User: A leucine sits among glutamates on a helix of YhbY, a ribosome assembly RNA-binding protein from Catenibacterium. I have a nanobody design for this target and questions about substitutions in it.

Target sequence: MLNSKQKKFLRSEAHNLKPIFQVGKDGVGEKQINSINDALKAKELIKVKLLDTCPETVNEVALEISMGTKADVVHIIGHTIVFYKSSEKGIYKI

Starting nanobody: QVQLVETGGGLVQAGGSLRLSCATSGFTFSEFPMGWYRQAPGKERELVASINDDGITLYADSVKGRFTISRDNAKNTISLEMNSLKPDDTAVYYCNIGDISGRGSKNWGQGTQVTVSS

Predicted structure:
């Protein structure tokens, strides 16, 4: 679990990241959760964006992805969610 | 499985007070905004108070100054302290993941009935 200092650090690191996943009309599914988990293993910190066609709320998508990947939710801004999951690479010093 | 269990409702006279509690499990509670919602007979469910992960609160105009939302991330609980209760506050109260738009997740508990007599 992230403490307040860790969240602030990761939010700052994520500020200029571009979303690498988009959740559209089909919502979030198992294949997409698996791809997100692979990206977390490689990058540790990623952004996911909800498209206007997504039938789920941003909070529901954040919940489903965090449960499916065991990633931490760092930030939710409008329709964008920042996820963090540590890896053996130790890309972010926390 | 996400679980939400509301307690603390009851019958109270107008002007009285109640404290609702919501126990949560099955998700990383501290990372999500949380809210209290209510649904009166024949009405749609409405957000009455929310608290984000940083502790910033928002209240519906109808309950401002009378209700206080709080969270305890160590216990994975939220609470709603309700003072100066009015008959119009009569409703089933629910907790859920909350946002400023008033839309929760699809995971709802059974709720807890609050009845305020005149």
């Amino acid at each position: 679990m992230l403490n307040s200092k860790q969240k602030k650090f990761l939010r700052s690191e994520a500020h200029n990241l571009k979303p690498i996943f988009q959740v559209g009309k089909d919502g979030v599914g198992e294949k997409q959760i698996n791809s997100i988990n692979d990206a977390l293993k490689a990058k540790e910190l990623i952004k996911v964006k909800l498209l206007d066609t997504c039938p789920e709320t941003v909070n529901e998508v954040a919940l489903e992805i965090s449960m499916g990947t065991k990633a931490d939710v760092v930030h939710i801004i409008g329709h964008t969610i920042v996820f963090y999951k540590s890896s053996e690479k130790g890309i972010y010093k926390i | 499985q996400v679980q939400l269990v509301e307690t603390g409702g009851g019958l109270v006279q107008a002007g009285g007070s109640l404290r609702l509690s919501c126990a949560t499990s099955g998700f990383t509670f501290s990372e999500f905004p949380m809210g209290w919602y209510r649904q009166a007979p024949g009405k749609e469910r409405e957000l009455v108070a929310s608290i984000n992960d940083d502790g910033i609160t928002l209240y519906a105009d109808s309950v401002k100054g009378r209700f206080t939302i709080s969270r305890d991330n160590a216990k994975n609980t939220i609470s709603l302290e309700m003072n100066s209760l009015k008959p119009d506050d009569t409703a089933v109260y629910y907790c859920n993941i909350g946002d400023i738009s008033g839309r929760g997740s699809k995971n709802w508990g059974q709720g807890t009935q609050v009845t305020v007599s005149s």

Expert: Every structure and change in binding I describe is computed, not measured. Numbering runs sequentially along each chain, with no antibody scheme. Substitutions are always in the nanobody, and each design is built on and compared with the incumbent, the best so far. Initially that is the starting sequence, which the predictions cannot place reliably on the target.

User: Is it correct to say that a design with p.Glu31Val, p.Asp99Ser and p.Ser105Leu outperforms the incumbent?

Expert: No, it is predicted to underperform. It removes an acid from each of CDR1 and CDR3 and adds hydrophobic side chains to both loops. Neither design has a dependable binding position, so contacts cannot explain the decline.

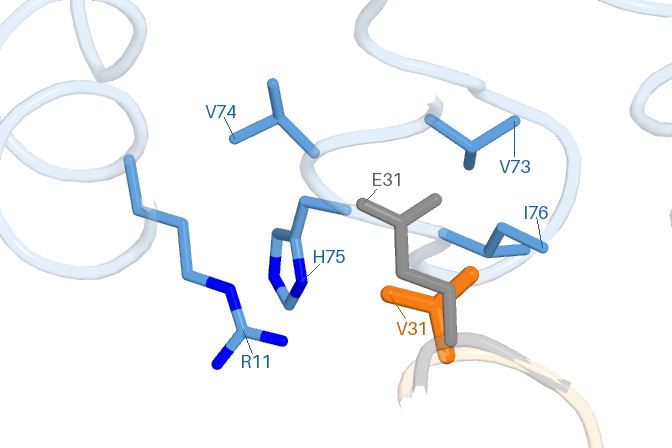
Close-up of p.Glu31Val near target Arg11 and Val73 to Ile76, with the old binder overlaid on the new pose, the old side chain gray, the new one orange and target residues blue. The close-ups each come from a single predicted structure, whose polar contacts are dashed; the description keeps to bonds found in a majority of the models.

User: Is p.Asp53Ser with p.Asp99Gly and p.Ser105Arg likely to strengthen binding?

Expert: No, the predictions suggest it weakens it. Losing acids in CDR2 and CDR3 while gaining an arginine makes the nanobody more positive, but its placement stays uncertain and no single substitution can be blamed.

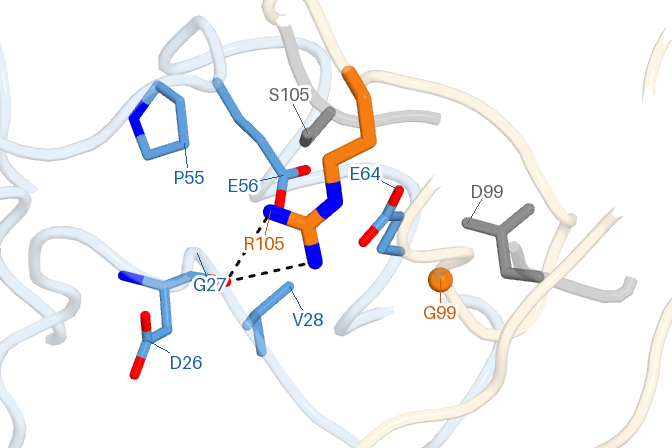
Close-up of p.Ser105Arg and p.Asp99Gly near target Asp26, Glu56 and Glu64, with the old binder overlaid on the new pose.

User: Indicate whether p.Ser30Gln raises, lowers or preserves binding.

Expert: It roughly preserves predicted binding. Serine had no contacts that could be assigned, whereas the longer glutamine in CDR1 rests against target Met1 and hydrogen bonds to the backbone of Leu2. Chain ends are often mobile, which may be why this brings no clear benefit. It is not carried forward.

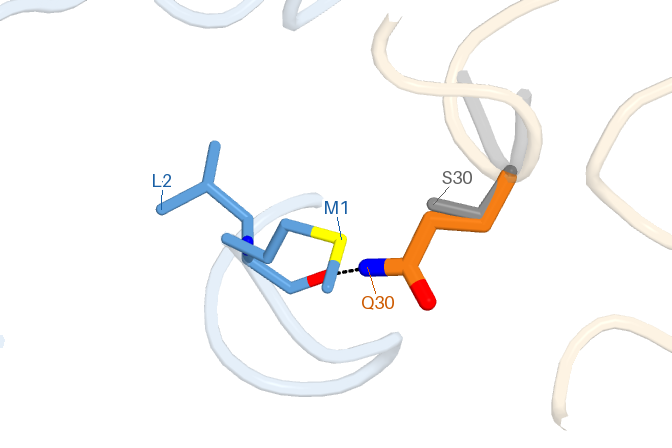
Close-up of p.Ser30Gln with target Met1 and Leu2.

User: Does combining p.Asp54Arg, p.Ile97Leu and p.Ser105Arg tend to improve or spoil binding?

Expert: It tends to spoil it in the predictions. The design reverses a CDR2 charge, reshapes a hydrophobic CDR3 residue and adds a positive charge to that loop. There is no reliable complex before or after, so the cause is unclear.

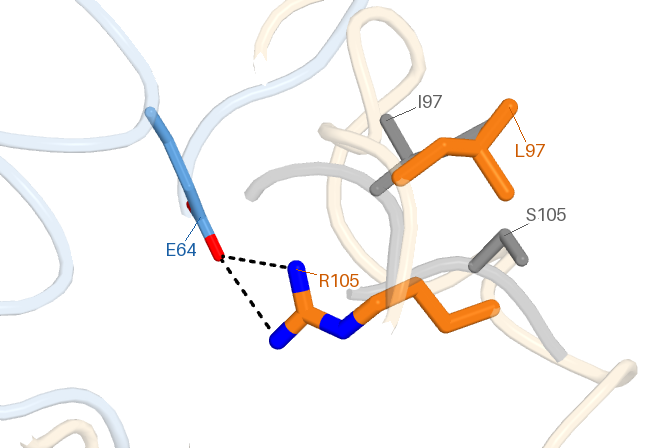
Close-up of p.Ser105Arg and p.Ile97Leu near target Glu64, with the old binder overlaid on the new pose.

User: Does the p.Asp54Ile design retain less affinity than the incumbent?

Expert: No, its predicted affinity is about the same. The isoleucine finds no consistent partner on the target, and the aspartate had no established one to lose. The starting sequence remains the incumbent.

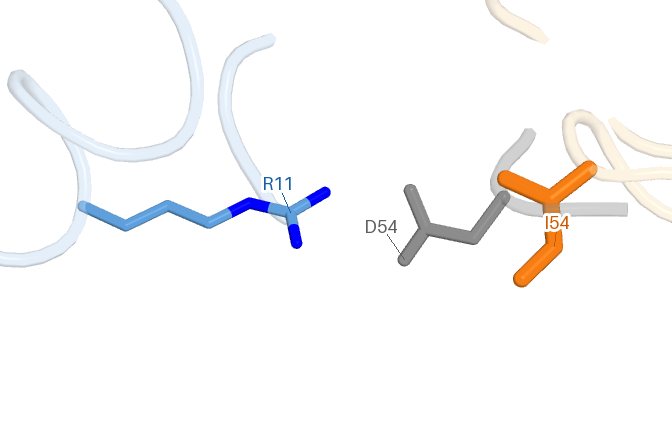
Close-up of p.Asp54Ile with target Arg11.

User: What happens to affinity when p.Phe32Tyr, p.Ile97Met and p.Asp99Thr are introduced?

Expert: Predicted affinity falls. The CDR1 ring gains a hydroxyl, while CDR3 gains a more flexible side chain and loses an acid. With the binding position still unresolved, contacts offer no explanation.

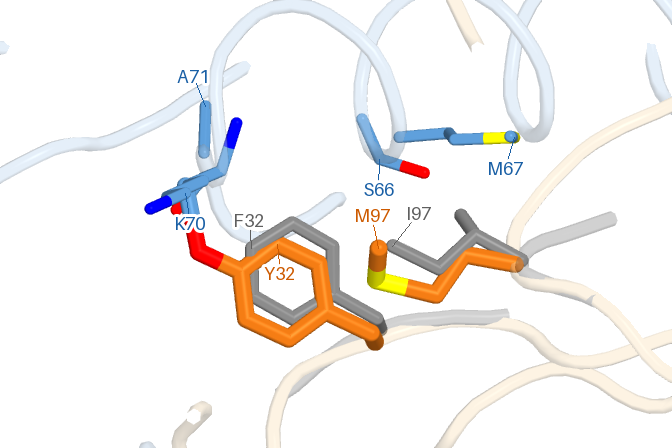
Close-up of p.Phe32Tyr and p.Ile97Met near target Ser66, Met67, Lys70 and Ala71, with the old binder overlaid on the new pose.

User: Would it be correct to say that p.Ser30Asp with p.Phe32Tyr and p.Asp54Ser outperforms the incumbent?

Expert: No, it underperforms in the predictions. An acid effectively moves from CDR2 to CDR1, and the nanobody still has no settled position. Tyr32 recurs here, but its effect cannot be separated from those of its companions.

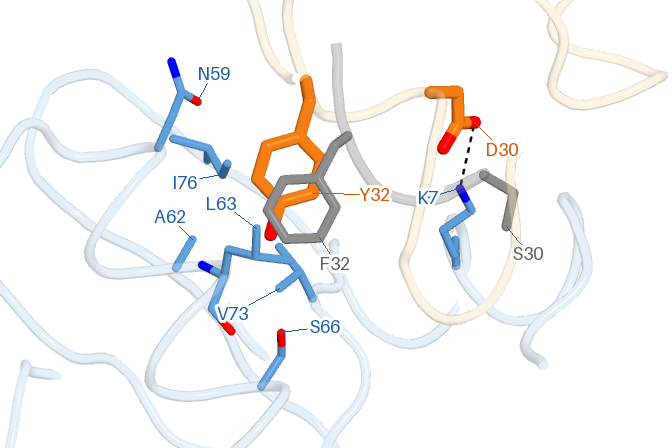
Close-up of p.Phe32Tyr and p.Ser30Asp near target Lys7, Ala62, Leu63 and Val73.

User: Is p.Glu31Asp likely to strengthen binding?

Expert: Yes, stronger binding is predicted, and this becomes the incumbent. Where the glutamate design could not be placed, Asp31 in CDR1 forms a salt bridge with target Lys7, on a helix. It also lies against target Val73, on a strand, and hydrogen bonds to its backbone. The charge is unchanged, so reach is the likely difference: one methylene fewer may hold the carboxylate where it can serve both partners. The gain comes despite the nearby negative charge of target Asp72.

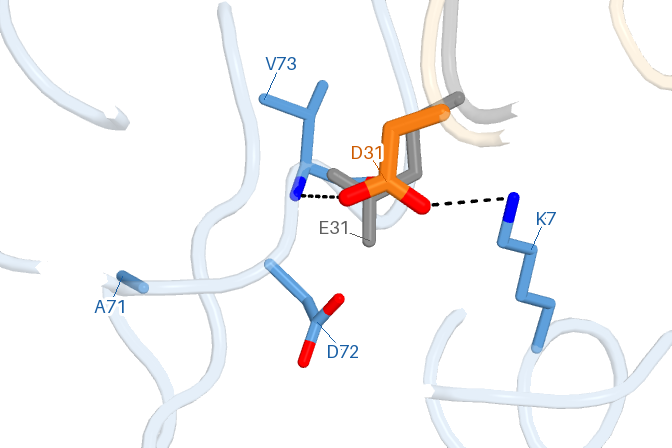
Close-up of p.Glu31Asp with target Lys7, Ala71, Asp72 and Val73.

User: Do p.Asp31Thr, p.Phe32Leu and p.Gly98Leu together raise, lower or preserve binding?

Expert: They lower predicted binding sharply. In the incumbent, Asp31 pairs with target Lys7, Phe32 covers target Ala62, Leu63 and Val73, and Gly98 in CDR3 grazes target Asn59. The new design cannot be placed reliably. The lost charge, the lost ring and the added bulk could each contribute.

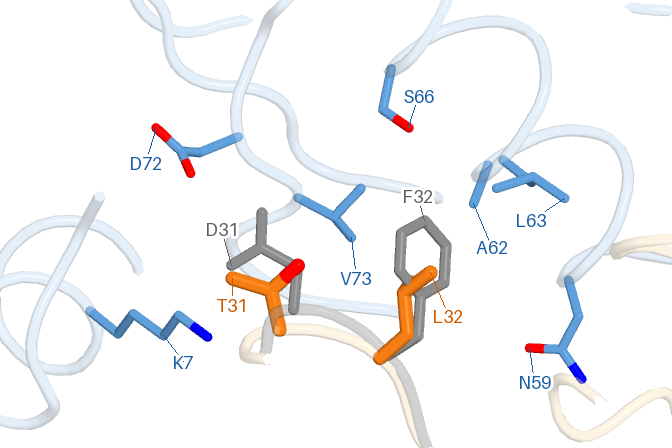
Close-up of p.Phe32Leu and p.Asp31Thr near target Lys7, Leu63 and Val73, with the variant overlaid on the earlier pose.

User: Does p.Phe32Lys alone tend to improve or spoil binding?

Expert: It is predicted to spoil it badly. The phenylalanine spans a hydrophobic patch formed by the target's helical Ala62 and Leu63 and the strand residue Val73. With lysine, no dependable complex emerges. The patch probably needs a broad nonpolar face and offers little to compensate for burying a charge.

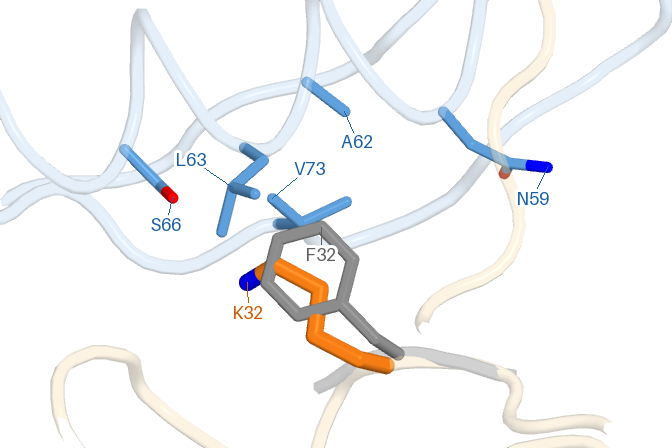
Close-up of p.Phe32Lys near target Ala62, Leu63 and Val73, with the variant overlaid on the earlier pose.

User: Does the p.Pro33Leu design retain less affinity than the incumbent?

Expert: Yes, far less is predicted. Pro33 only brushes target Asn59, yet with leucine the binding position becomes uncertain. So light a contact hardly explains the loss. Proline may instead shape the CDR1 backbone that presents Asp31 and Phe32.

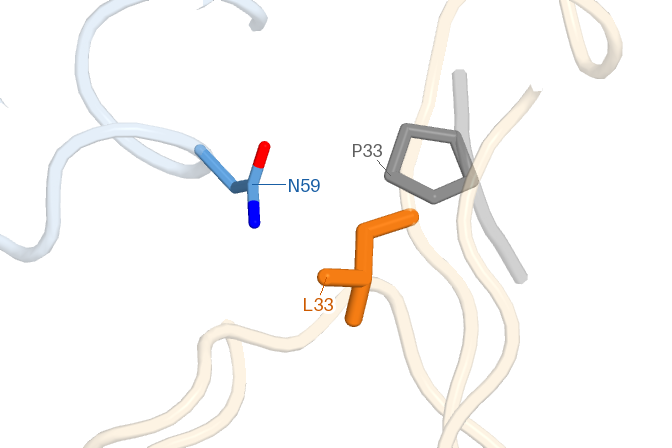
Close-up of p.Pro33Leu with target Asn59.

User: What happens to affinity with p.Asp31Phe, p.Gly104Gln and p.Ser105Ile?

Expert: Computed affinity falls steeply. Besides Asp31's links to target Lys7 and Val73, the incumbent has a backbone hydrogen bond from Gly104 to target Thr57, and faint contact between Ser105 and target Glu60 and Leu63. With all three side chains enlarged, no reliable placement remains. Phenylalanine cannot form the salt bridge, but the CDR3 substitutions may share the blame.

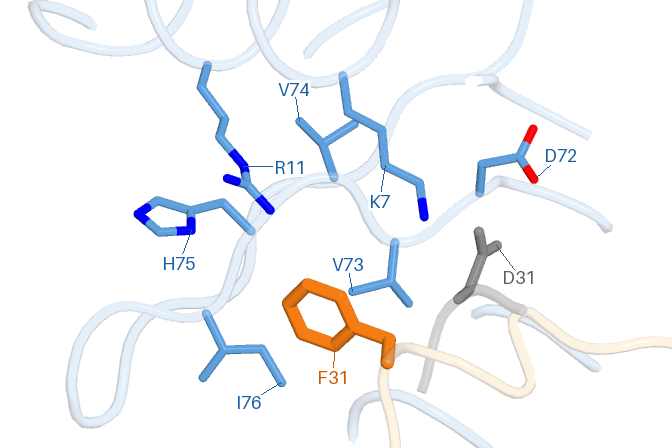
Close-up of p.Asp31Phe near target Lys7, Arg11, Asp72 and Val73.

User: Is it correct that p.Phe32Tyr with p.Ser101Gly and p.Ser105Thr outperforms the incumbent?

Expert: No, it is predicted to underperform. Phe32 had the target's hydrophobic patch, Ser101 had no lasting contact, and Ser105 skimmed the target helix. The new design's position is unresolved. A hydroxyl might sit poorly on that patch, although tyrosine is not tested alone here.

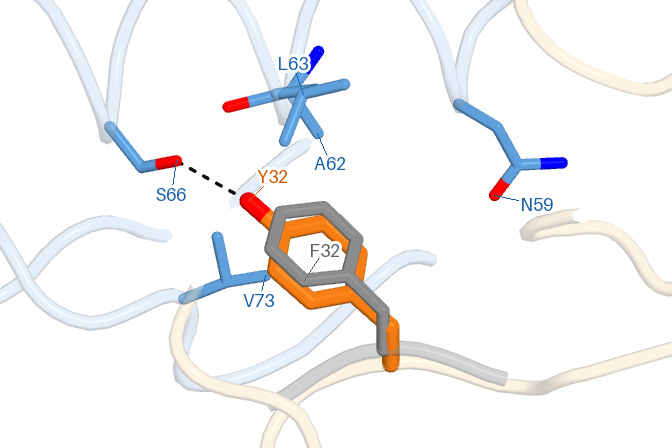
Close-up of p.Phe32Tyr near target Ala62, Leu63, Ser66 and Val73.

User: Is p.Phe27Tyr likely to strengthen binding?

Expert: No, weaker binding is expected. Phe27 in CDR1 leans on target Leu63, and with tyrosine the complex is no longer well defined. The only addition is a hydroxyl, which may be crowded or lack a hydrogen bond partner. The design carrying only p.Glu31Asp remains the incumbent.

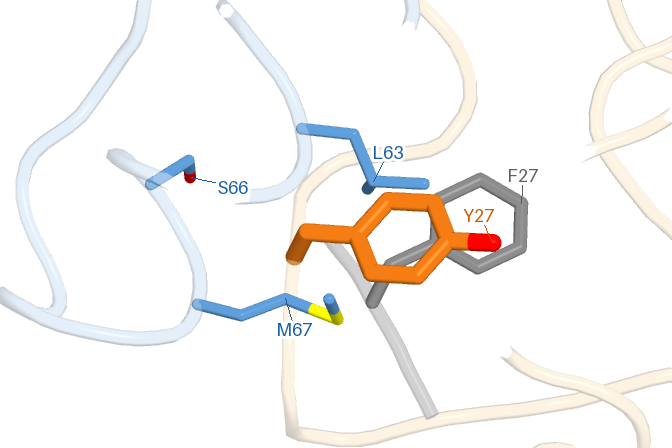
Close-up of p.Phe27Tyr with target Leu63, Ser66 and Met67.

User: Indicate whether p.Ser105Thr alone raises, lowers or preserves binding.

Expert: It raises predicted binding and joins Asp31 in the new incumbent. Serine made only glancing contact with target Glu60 and Leu63, whereas threonine fits against both and against Asn59. The nanobody's Arg103 also gains a backbone hydrogen bond to target Asn59. The extra methyl probably fills a small gap and steadies CDR3 on the helix. This substitution appeared earlier in a poorer design, so a combination can hide a useful change.

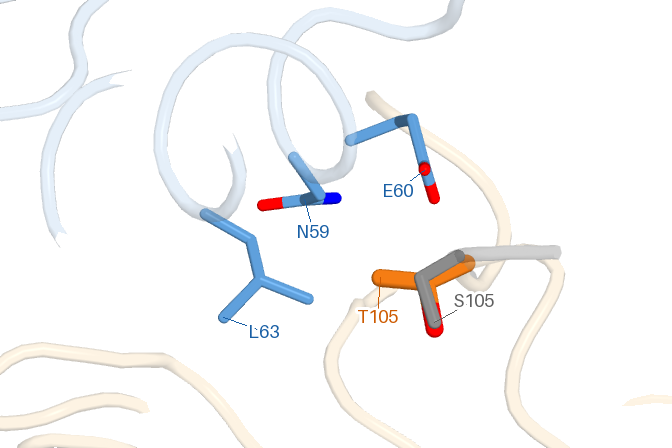
Close-up of p.Ser105Thr with target Asn59, Glu60 and Leu63.

User: Do p.Ser30Thr, p.Gly104Pro and p.Lys106Arg together tend to improve or spoil binding?

Expert: They improve predicted binding greatly, and all three enter the incumbent. Thr30 keeps the backbone hydrogen bond to target Lys7, and Pro104 keeps the one to target Thr57. Arg106 retains lysine's contact and backbone hydrogen bond with target Glu60, and adds salt bridges to Glu56, Glu60 and Glu64. Meanwhile, nanobody Val2 leaves target Leu63 and nanobody Ile97 leaves target Asn59.

Arginine's broad guanidinium group suits a cluster of acids, and proline may stiffen CDR3, but this design cannot apportion the credit.

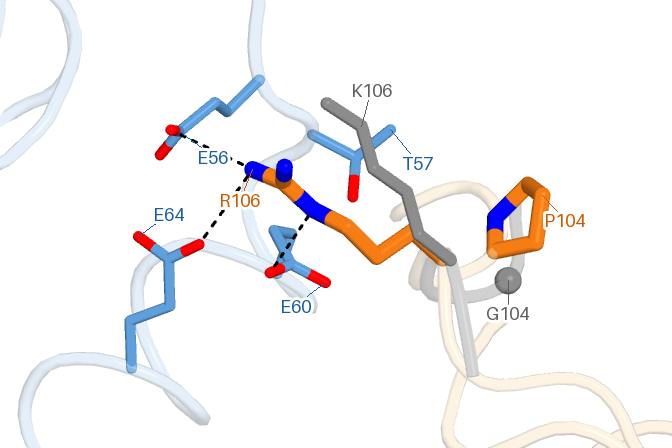
Close-up of p.Lys106Arg and p.Gly104Pro with target Glu56, Thr57, Glu60 and Glu64.

User: Does the p.Pro104Ser design retain less affinity than the incumbent?

Expert: Yes, much less, according to the predictions. The backbone hydrogen bond to target Thr57 disappears, and serine merely grazes target Glu60. Nanobody Thr105 loses target Asn59, although Ile97 regains it. Both glycine and proline supported the Thr57 bond, so backbone shape probably matters here. This shows that proline is favored over serine, but not how much it added over glycine.

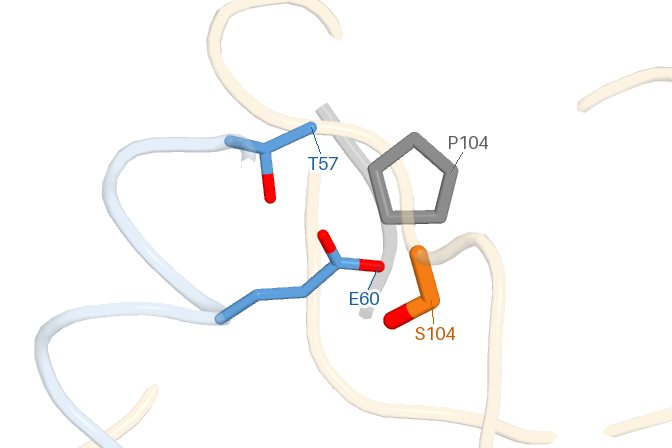
Close-up of p.Pro104Ser with target Thr57 and Glu60.

User: What happens to affinity when p.Gly98Pro is introduced?

Expert: Predicted affinity drops sharply. Glycine only skimmed target Asn59, while proline makes a backbone hydrogen bond to it and Ile97 also comes into contact with it. Elsewhere, however, nanobody Thr30 loses its hydrogen bond to target Lys7, Asp53 loses its salt bridge to that lysine, and Phe32 loses target Val73. Constraining CDR3 here seems to shift the nanobody, buying a local bond at the expense of CDR1 and CDR2.

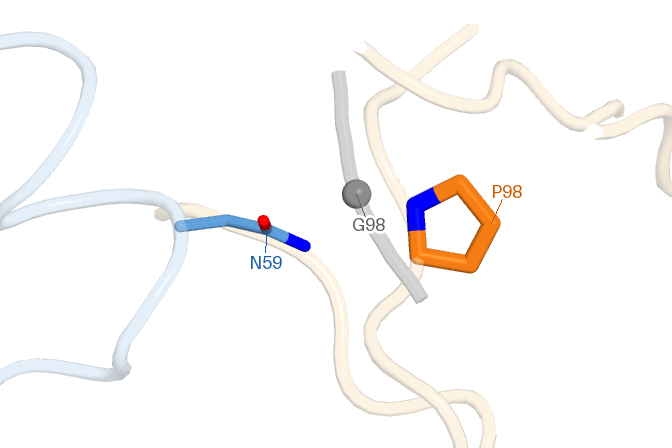
Close-up of p.Gly98Pro with target Asn59.

User: Which design is best overall, and what does this target want from a binder?

Expert: The best carries p.Ser30Thr, p.Glu31Asp, p.Gly104Pro, p.Ser105Thr and p.Lys106Arg. It is predicted to bind far better than the start, with a confidently modelled interface.

Final nanobody: QVQLVETGGGLVQAGGSLRLSCATSGFTFTDFPMGWYRQAPGKERELVASINDDGITLYADSVKGRFTISRDNAKNTISLEMNSLKPDDTAVYYCNIGDISGRPTRNWGQGTQVTVSS

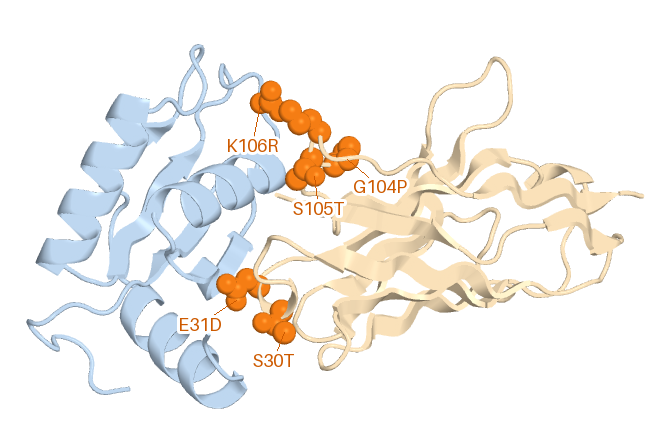
The whole final complex, with the target pale blue, the binder pale orange and side chains that differ from the start as orange spheres.

The predictions favor a nonpolar center flanked by complementary charges. Nanobody Phe32 covers target Ala62, Leu63 and Val73, while Phe27, Ile97 and the compact Thr105 also gather around Leu63. On the basic side, they favor a short acid at nanobody position 31 for target Lys7 and the Val73 backbone. Nanobody Asp53 pairs with target Lys7 and Arg11, and Asp54 with Arg11, though their individual value is less certain. On the acidic side, the favored design offers Arg106 to target Glu56, Glu60 and Glu64.

The predictions also favor keeping nanobody Pro33, Gly98 and Pro104, probably for loop shape, with CDR3 making backbone hydrogen bonds to target Thr57 and Asn59. They disfavor lysine on the hydrophobic patch, a hydroxyl on the ring at position 27 and possibly 32, and substitutions that gain one local contact while loosening the other loops.